# A minibinder against Vibrio flavodoxin

Target, flavodoxin from Vibrio: MSITSLPISDIKNQWLFQHVDVKFPTKESLVGKALYQARLSQAEYRNWSEHKANPVEIFAPDDVYLVDFHRLTVMFSLLQSSWWSDEKEKANVLEFFTQIILSDPCELYVGFIGGKPISAAIVTRSDDTLLVSDFACDHDLISQLNHSIETVRDSFIVDLIERKATTDSADISVYIELM

Starting binder, 94 residues: NLIEKLLDPENFKKFMNEIENMSDEDQEELLEELYDGFEDYMDEVEEEINSGDYSKEELEELKDKLRRIDPQIIKIGIKIELIKKKIEKKKKAQ

The site was mostly helical. Target V74, L78 and L94 formed a nonpolar patch with T73 and T98, bordered by H70, R71, E95 and a loop carrying I101. The binder's fourth helix lay across the patch, its third faced H70 and R71, and its second reached E28.

All structures and effects described here were computed, and none was confirmed by experiment. Each step was compared with the reference, the best design up to that point.

## The charged rim and the nonpolar patch

The complex between the target and the Y35->S variant was predicted to be far weaker than the starting one. On the binder's third helix, tyrosine had rested against target R71 and hydrogen-bonded to its backbone, whereas the short serine made no lasting contact. The pose shifted, and although binder E39 traded target H70 for R71, the salt bridges from binder K13 and E32 were lost.

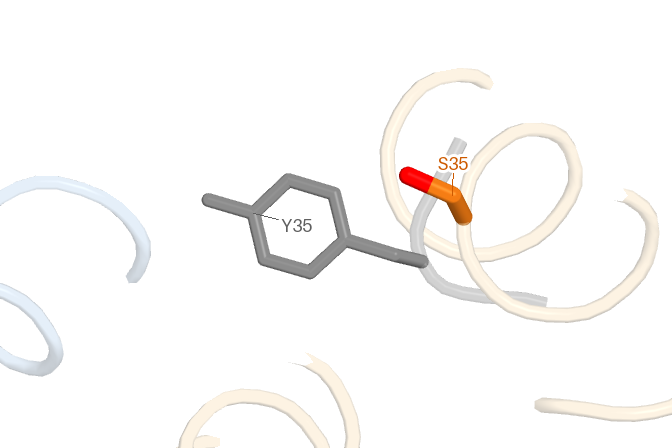
Y35->S with the old binder laid onto the new pose, the old side chain gray and the new orange; target residues, blue in the close-ups, are too distant to appear here. Dashes in these pictures mark polar contacts in a single prediction; only those that persist from model to model count as bonds in the text.

The next step combined G77->V and I78->M on the fourth helix, and this binder was modelled to bind much more weakly than the reference. Valine reached target R71 and V74, which glycine had only grazed, while methionine added V74 to isoleucine's contacts with L78 and L94. Yet the pose moved and contacts broke elsewhere, suggesting that the added bulk displaced the helix.

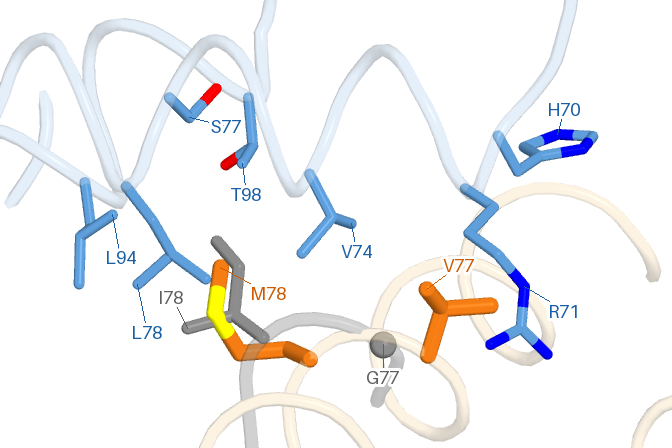
G77->V and I78->M with target H70, R71, V74, S77, L78, L94 and T98.

Following K75->H, predicted binding fell steeply. Lysine had formed a salt bridge with target E95 and lain against T98. Histidine, shorter and mostly neutral, kept only a hydrogen bond to E95, so the lost charge pairing probably mattered. Binder E39 also released target H70.

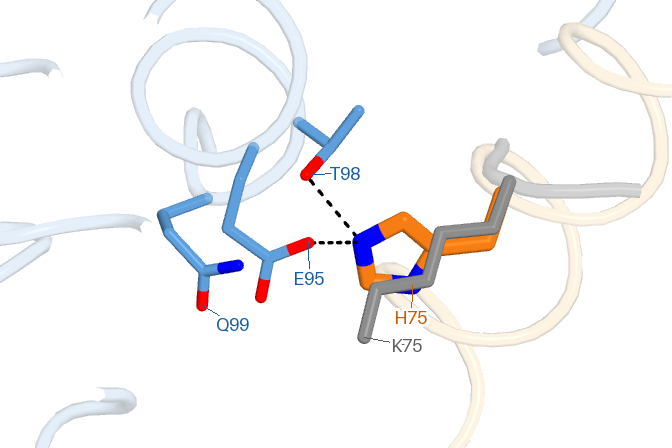
K75->H with target E95, T98 and Q99.

## The surface around target V74

The complex with the variant carrying E39->I and I74->S was computed to be far weaker than the reference complex. Binder E39 had hydrogen-bonded to target H70, and binder I74 had covered H70, T73, V74 and T98. No reliable pose emerged, and the two replacements could not be judged separately.

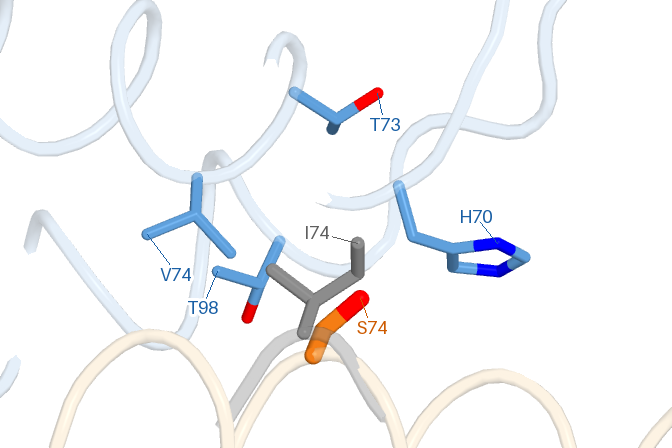
I74->S with target H70, T73, V74 and T98.

I74->E was evaluated next, and this binder was also expected to bind much more weakly. It could not be placed with confidence. Burying a carboxylate on the largely nonpolar surface that isoleucine had covered was presumably costly.

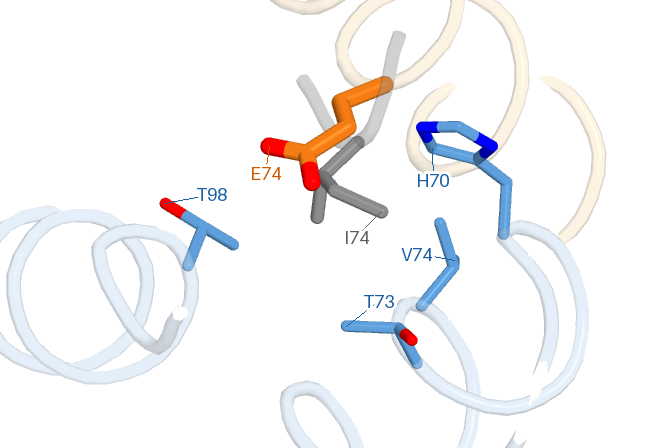
I74->E with target H70, T73, V74 and T98.

After I78->M alone, modelled binding was far weaker. Isoleucine had nestled against target L78 and L94, but the methionine variant had no dependable pose. A longer, more flexible chain apparently suited this spot poorly, even without the valine at binder position 77.

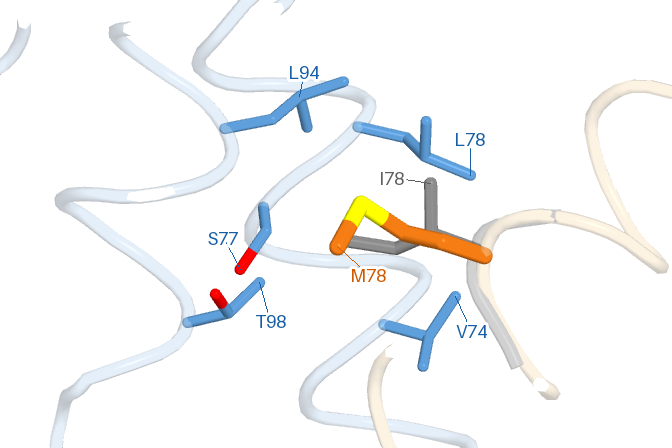
I78->M with target V74, S77, L78, L94 and T98.

## Around target H70

The complex with the I73->L variant was predicted to be much weaker than the reference complex. Both isomers touched target H70, but with leucine the hydrogen bond from binder E39 to H70 disappeared. The different branching may have disturbed the fit around the histidine.

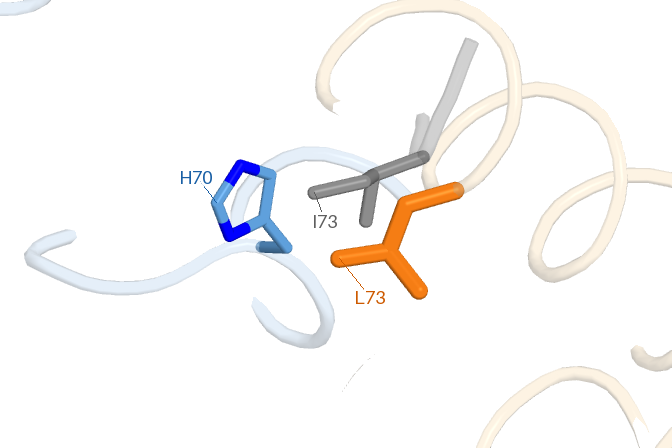
I73->L with target H70.

With Y35->F, the binder was computed to bind more strongly, and it became the reference. Phenylalanine gave up the hydrogen bond to the backbone of target R71 but lay against both R71 and H70. The ring, rather than the hydroxyl, therefore seemed to be the useful part of tyrosine.

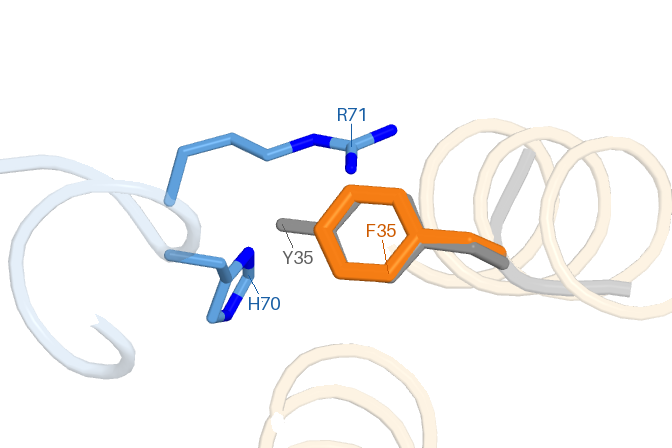
Y35->F with target H70 and R71.

Following I74->V, predicted binding strengthened, and this replacement too was carried forward. Valine kept the contacts with target T73, V74 and T98 while losing that with H70. A smaller side chain that remained branched and nonpolar may have let the helix settle more comfortably.

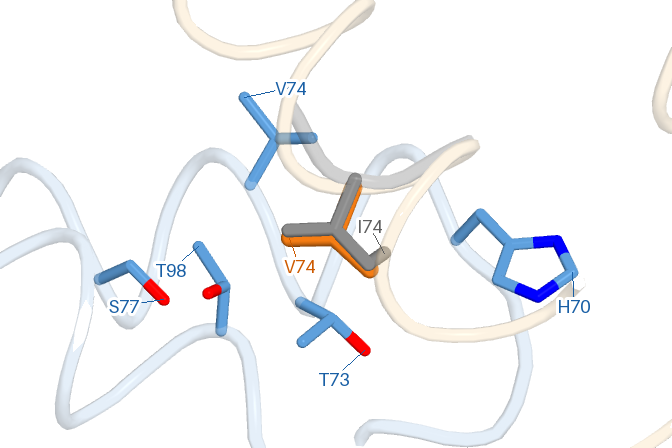
I74->V with target H70, T73, V74, S77 and T98.

## The loop at target I101

The complex with the variant carrying D70->H and P71->A was modelled to be about as tight as the reference complex, and the pair was not kept. The new histidine retained aspartate's contact with target I101 and added a hydrogen bond to the backbone of I100. Alanine, like proline, only skimmed target T98 and Q99. The contacts gained brought no evident net benefit.

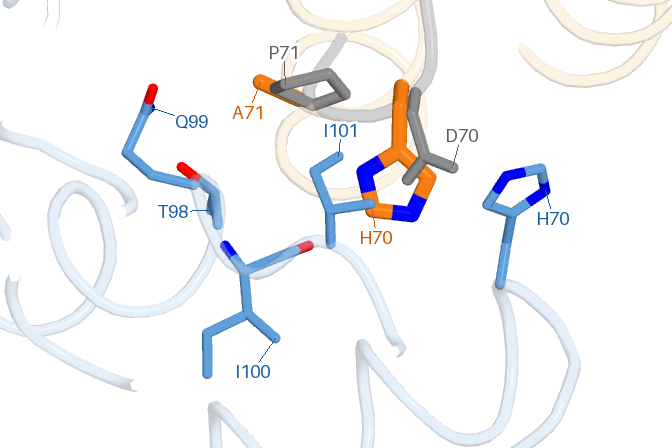
Binder D70->H and P71->A with target H70, T98, Q99, I100 and I101.

R67->H, also on the fourth helix, gave a binder expected to bind about as strongly as the reference, which stayed in place. Arginine had no persistent partner in the reference, whereas histidine leaned on target I101. That contact may have been too peripheral to matter.

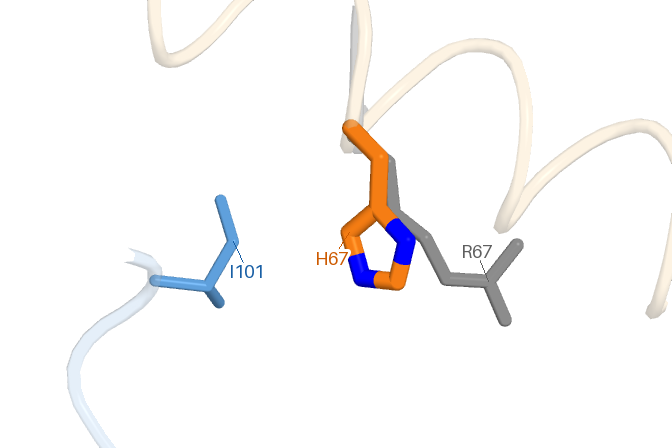
R67->H with target I101.

## The flank formed by target H70 and R71

Following F35->L, the binder was predicted to hold the target more weakly. Leucine did not maintain the ring's contacts with target H70 and R71, and binder E32 and E39 lost their bonds to R71 and H70, respectively. New contacts with target T26 and H70 elsewhere did not compensate. Nonpolar character alone seemed insufficient.

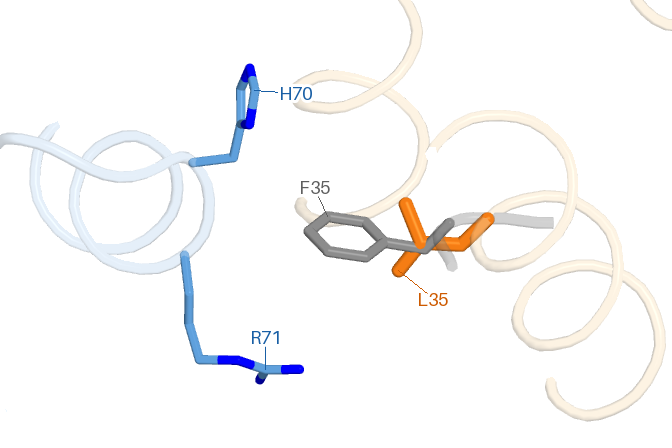
F35->L with target H70 and R71.

The complex with the F35->H variant was computed to be far weaker than the reference complex. Histidine likewise failed to stay against target H70 and R71, and the same neighbouring bonds broke. Its smaller, more polar ring was apparently no substitute for a phenyl group.

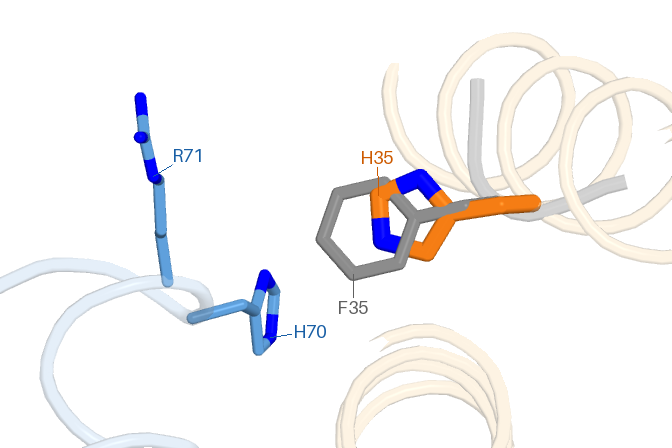
F35->H with target H70 and R71.

I73->L was then evaluated in the binder carrying F35 and V74, and modelled binding was much weaker. Leucine still touched target H70, as binder D70 now did, but binder E39 again lost its hydrogen bond. The repeat suggested a real preference for isoleucine's shape.

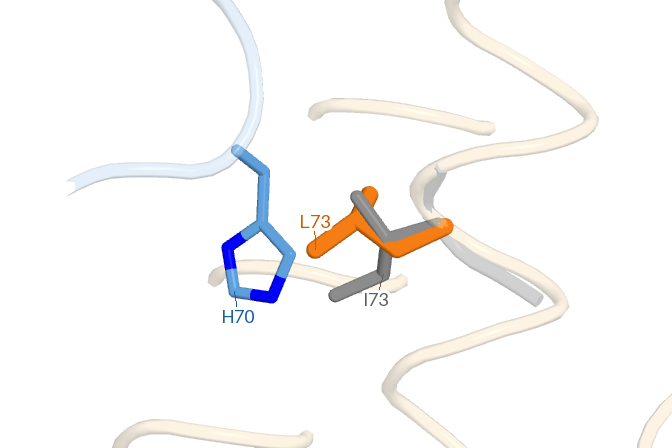
I73->L with target H70.

After I73->Y together with G77->I, expected binding dropped sharply. Isoleucine had sat against target H70 and glycine just at the edge of target V74, but the variant gave no trustworthy pose. Crowding was plausible, though neither enlargement could be singled out.

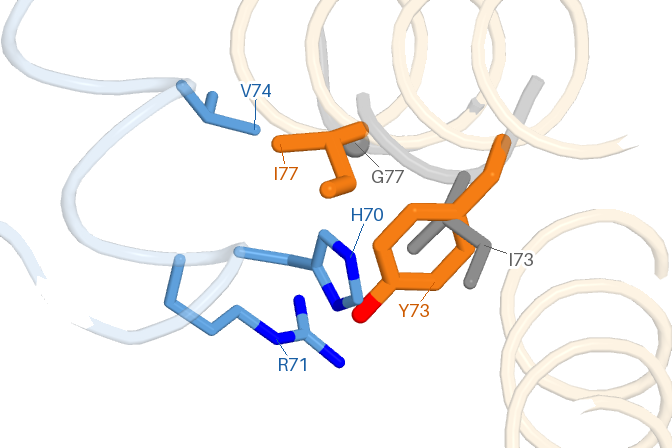
I73->Y and G77->I with target H70, R71 and V74, the variant laid onto the earlier design's pose.

The complex with the F35->K variant was predicted to be much weaker than the reference complex. Lysine found no stable partner where the ring had met target H70 and R71, and the bonds from binder E32 and E39 were again lost. Repulsion by R71 may have added to the cost of removing the ring.

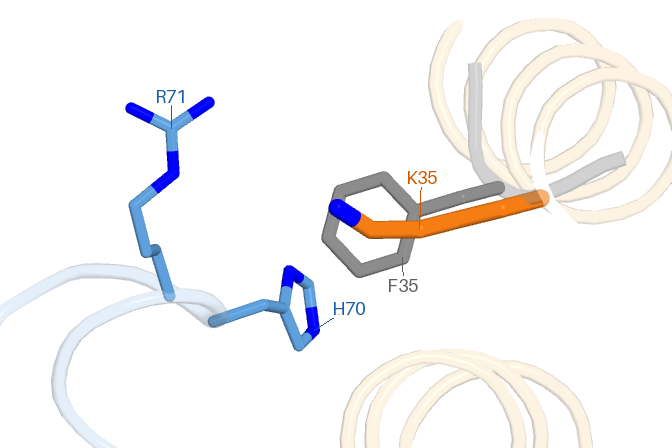
F35->K with target H70 and R71.

## Around target E95 and R71

K75->R and I78->V were evaluated together; this binder was computed to bind more strongly and became the reference. Arginine preserved the salt bridge to target E95 but not the contact with T98. Valine touched target V74 and L94, as isoleucine had in the preceding reference. Elsewhere, binder P9 met target T26 and binder R67 regained I101. Retained charge and reduced bulk may both have helped, but neither was tested alone.

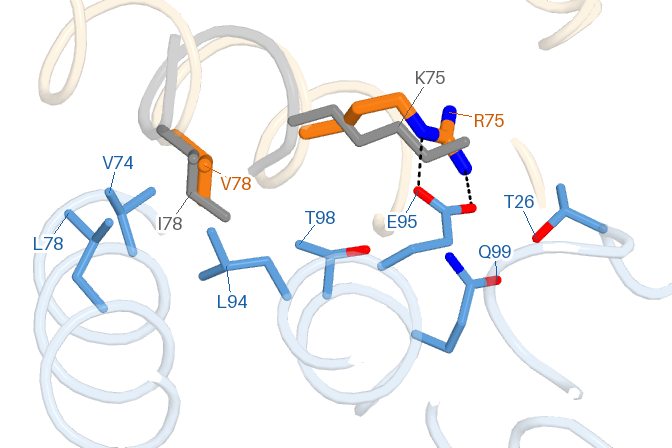
K75->R and I78->V with target T26, V74, L78, L94, E95, T98 and Q99.

Following E32->R and D70->Q, predicted binding was far weaker, and the reference stood. On the third helix, the salt bridge to target R71 gave way to two positive charges close together. Glutamine kept aspartate's contact with target I101 but lost its hydrogen bond to target H70. Both changes looked unfavorable, although their shares remained unknown.

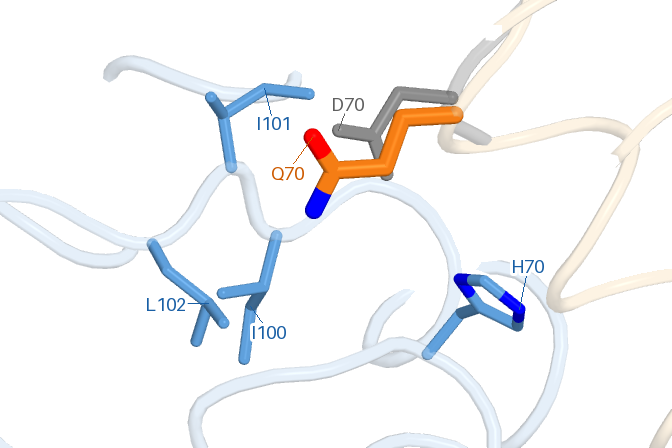
D70->Q with target H70, I100, I101 and L102.

## What the target favored

The best design carried Y35->F, I74->V, K75->R and I78->V. It had a confidently modelled interface and was predicted to bind far more strongly than the starting binder.

Its sequence: NLIEKLLDPENFKKFMNEIENMSDEDQEELLEELFDGFEDYMDEVEEEINSGDYSKEELEELKDKLRRIDPQIVRIGVKIELIKKKIEKKKKAQ

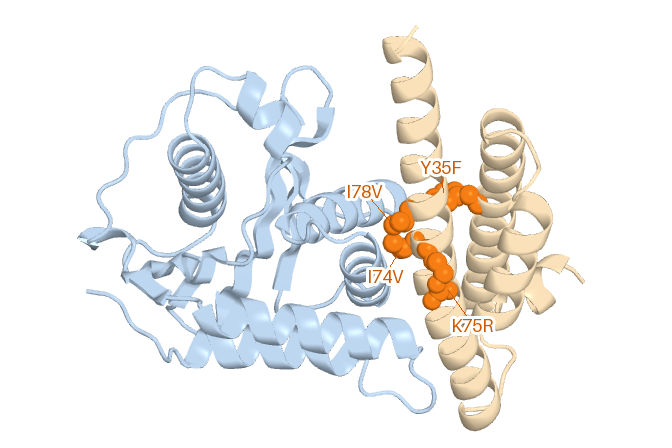
The whole final complex, with the target pale blue, the binder pale orange and the side chains that differ from the start as orange spheres.

The predictions favored compact, branched, nonpolar side chains over the target's central patch: valine at binder positions 74 and 78, the latter tested only alongside R75. Beside target H70 and R71, they favored isoleucine at binder position 73 and a six-membered aromatic ring at 35, preferably phenylalanine.

Around this core, the best models kept complementary polar partners: binder E32 for target R71, E39 and D70 for target H70, K13 for target E28, and a long positive side chain at 75 for target E95. Extra contacts with the I101 loop offered no clear gain.

The predictions argued against glutamate at binder position 74, methionine at 78, leucine at 73, histidine at 75, and serine, leucine, histidine or lysine at 35. On the weaker evidence of paired replacements, they also discouraged enlarging binder G77, placing serine at 74 or facing target R71 with a positive charge at 32.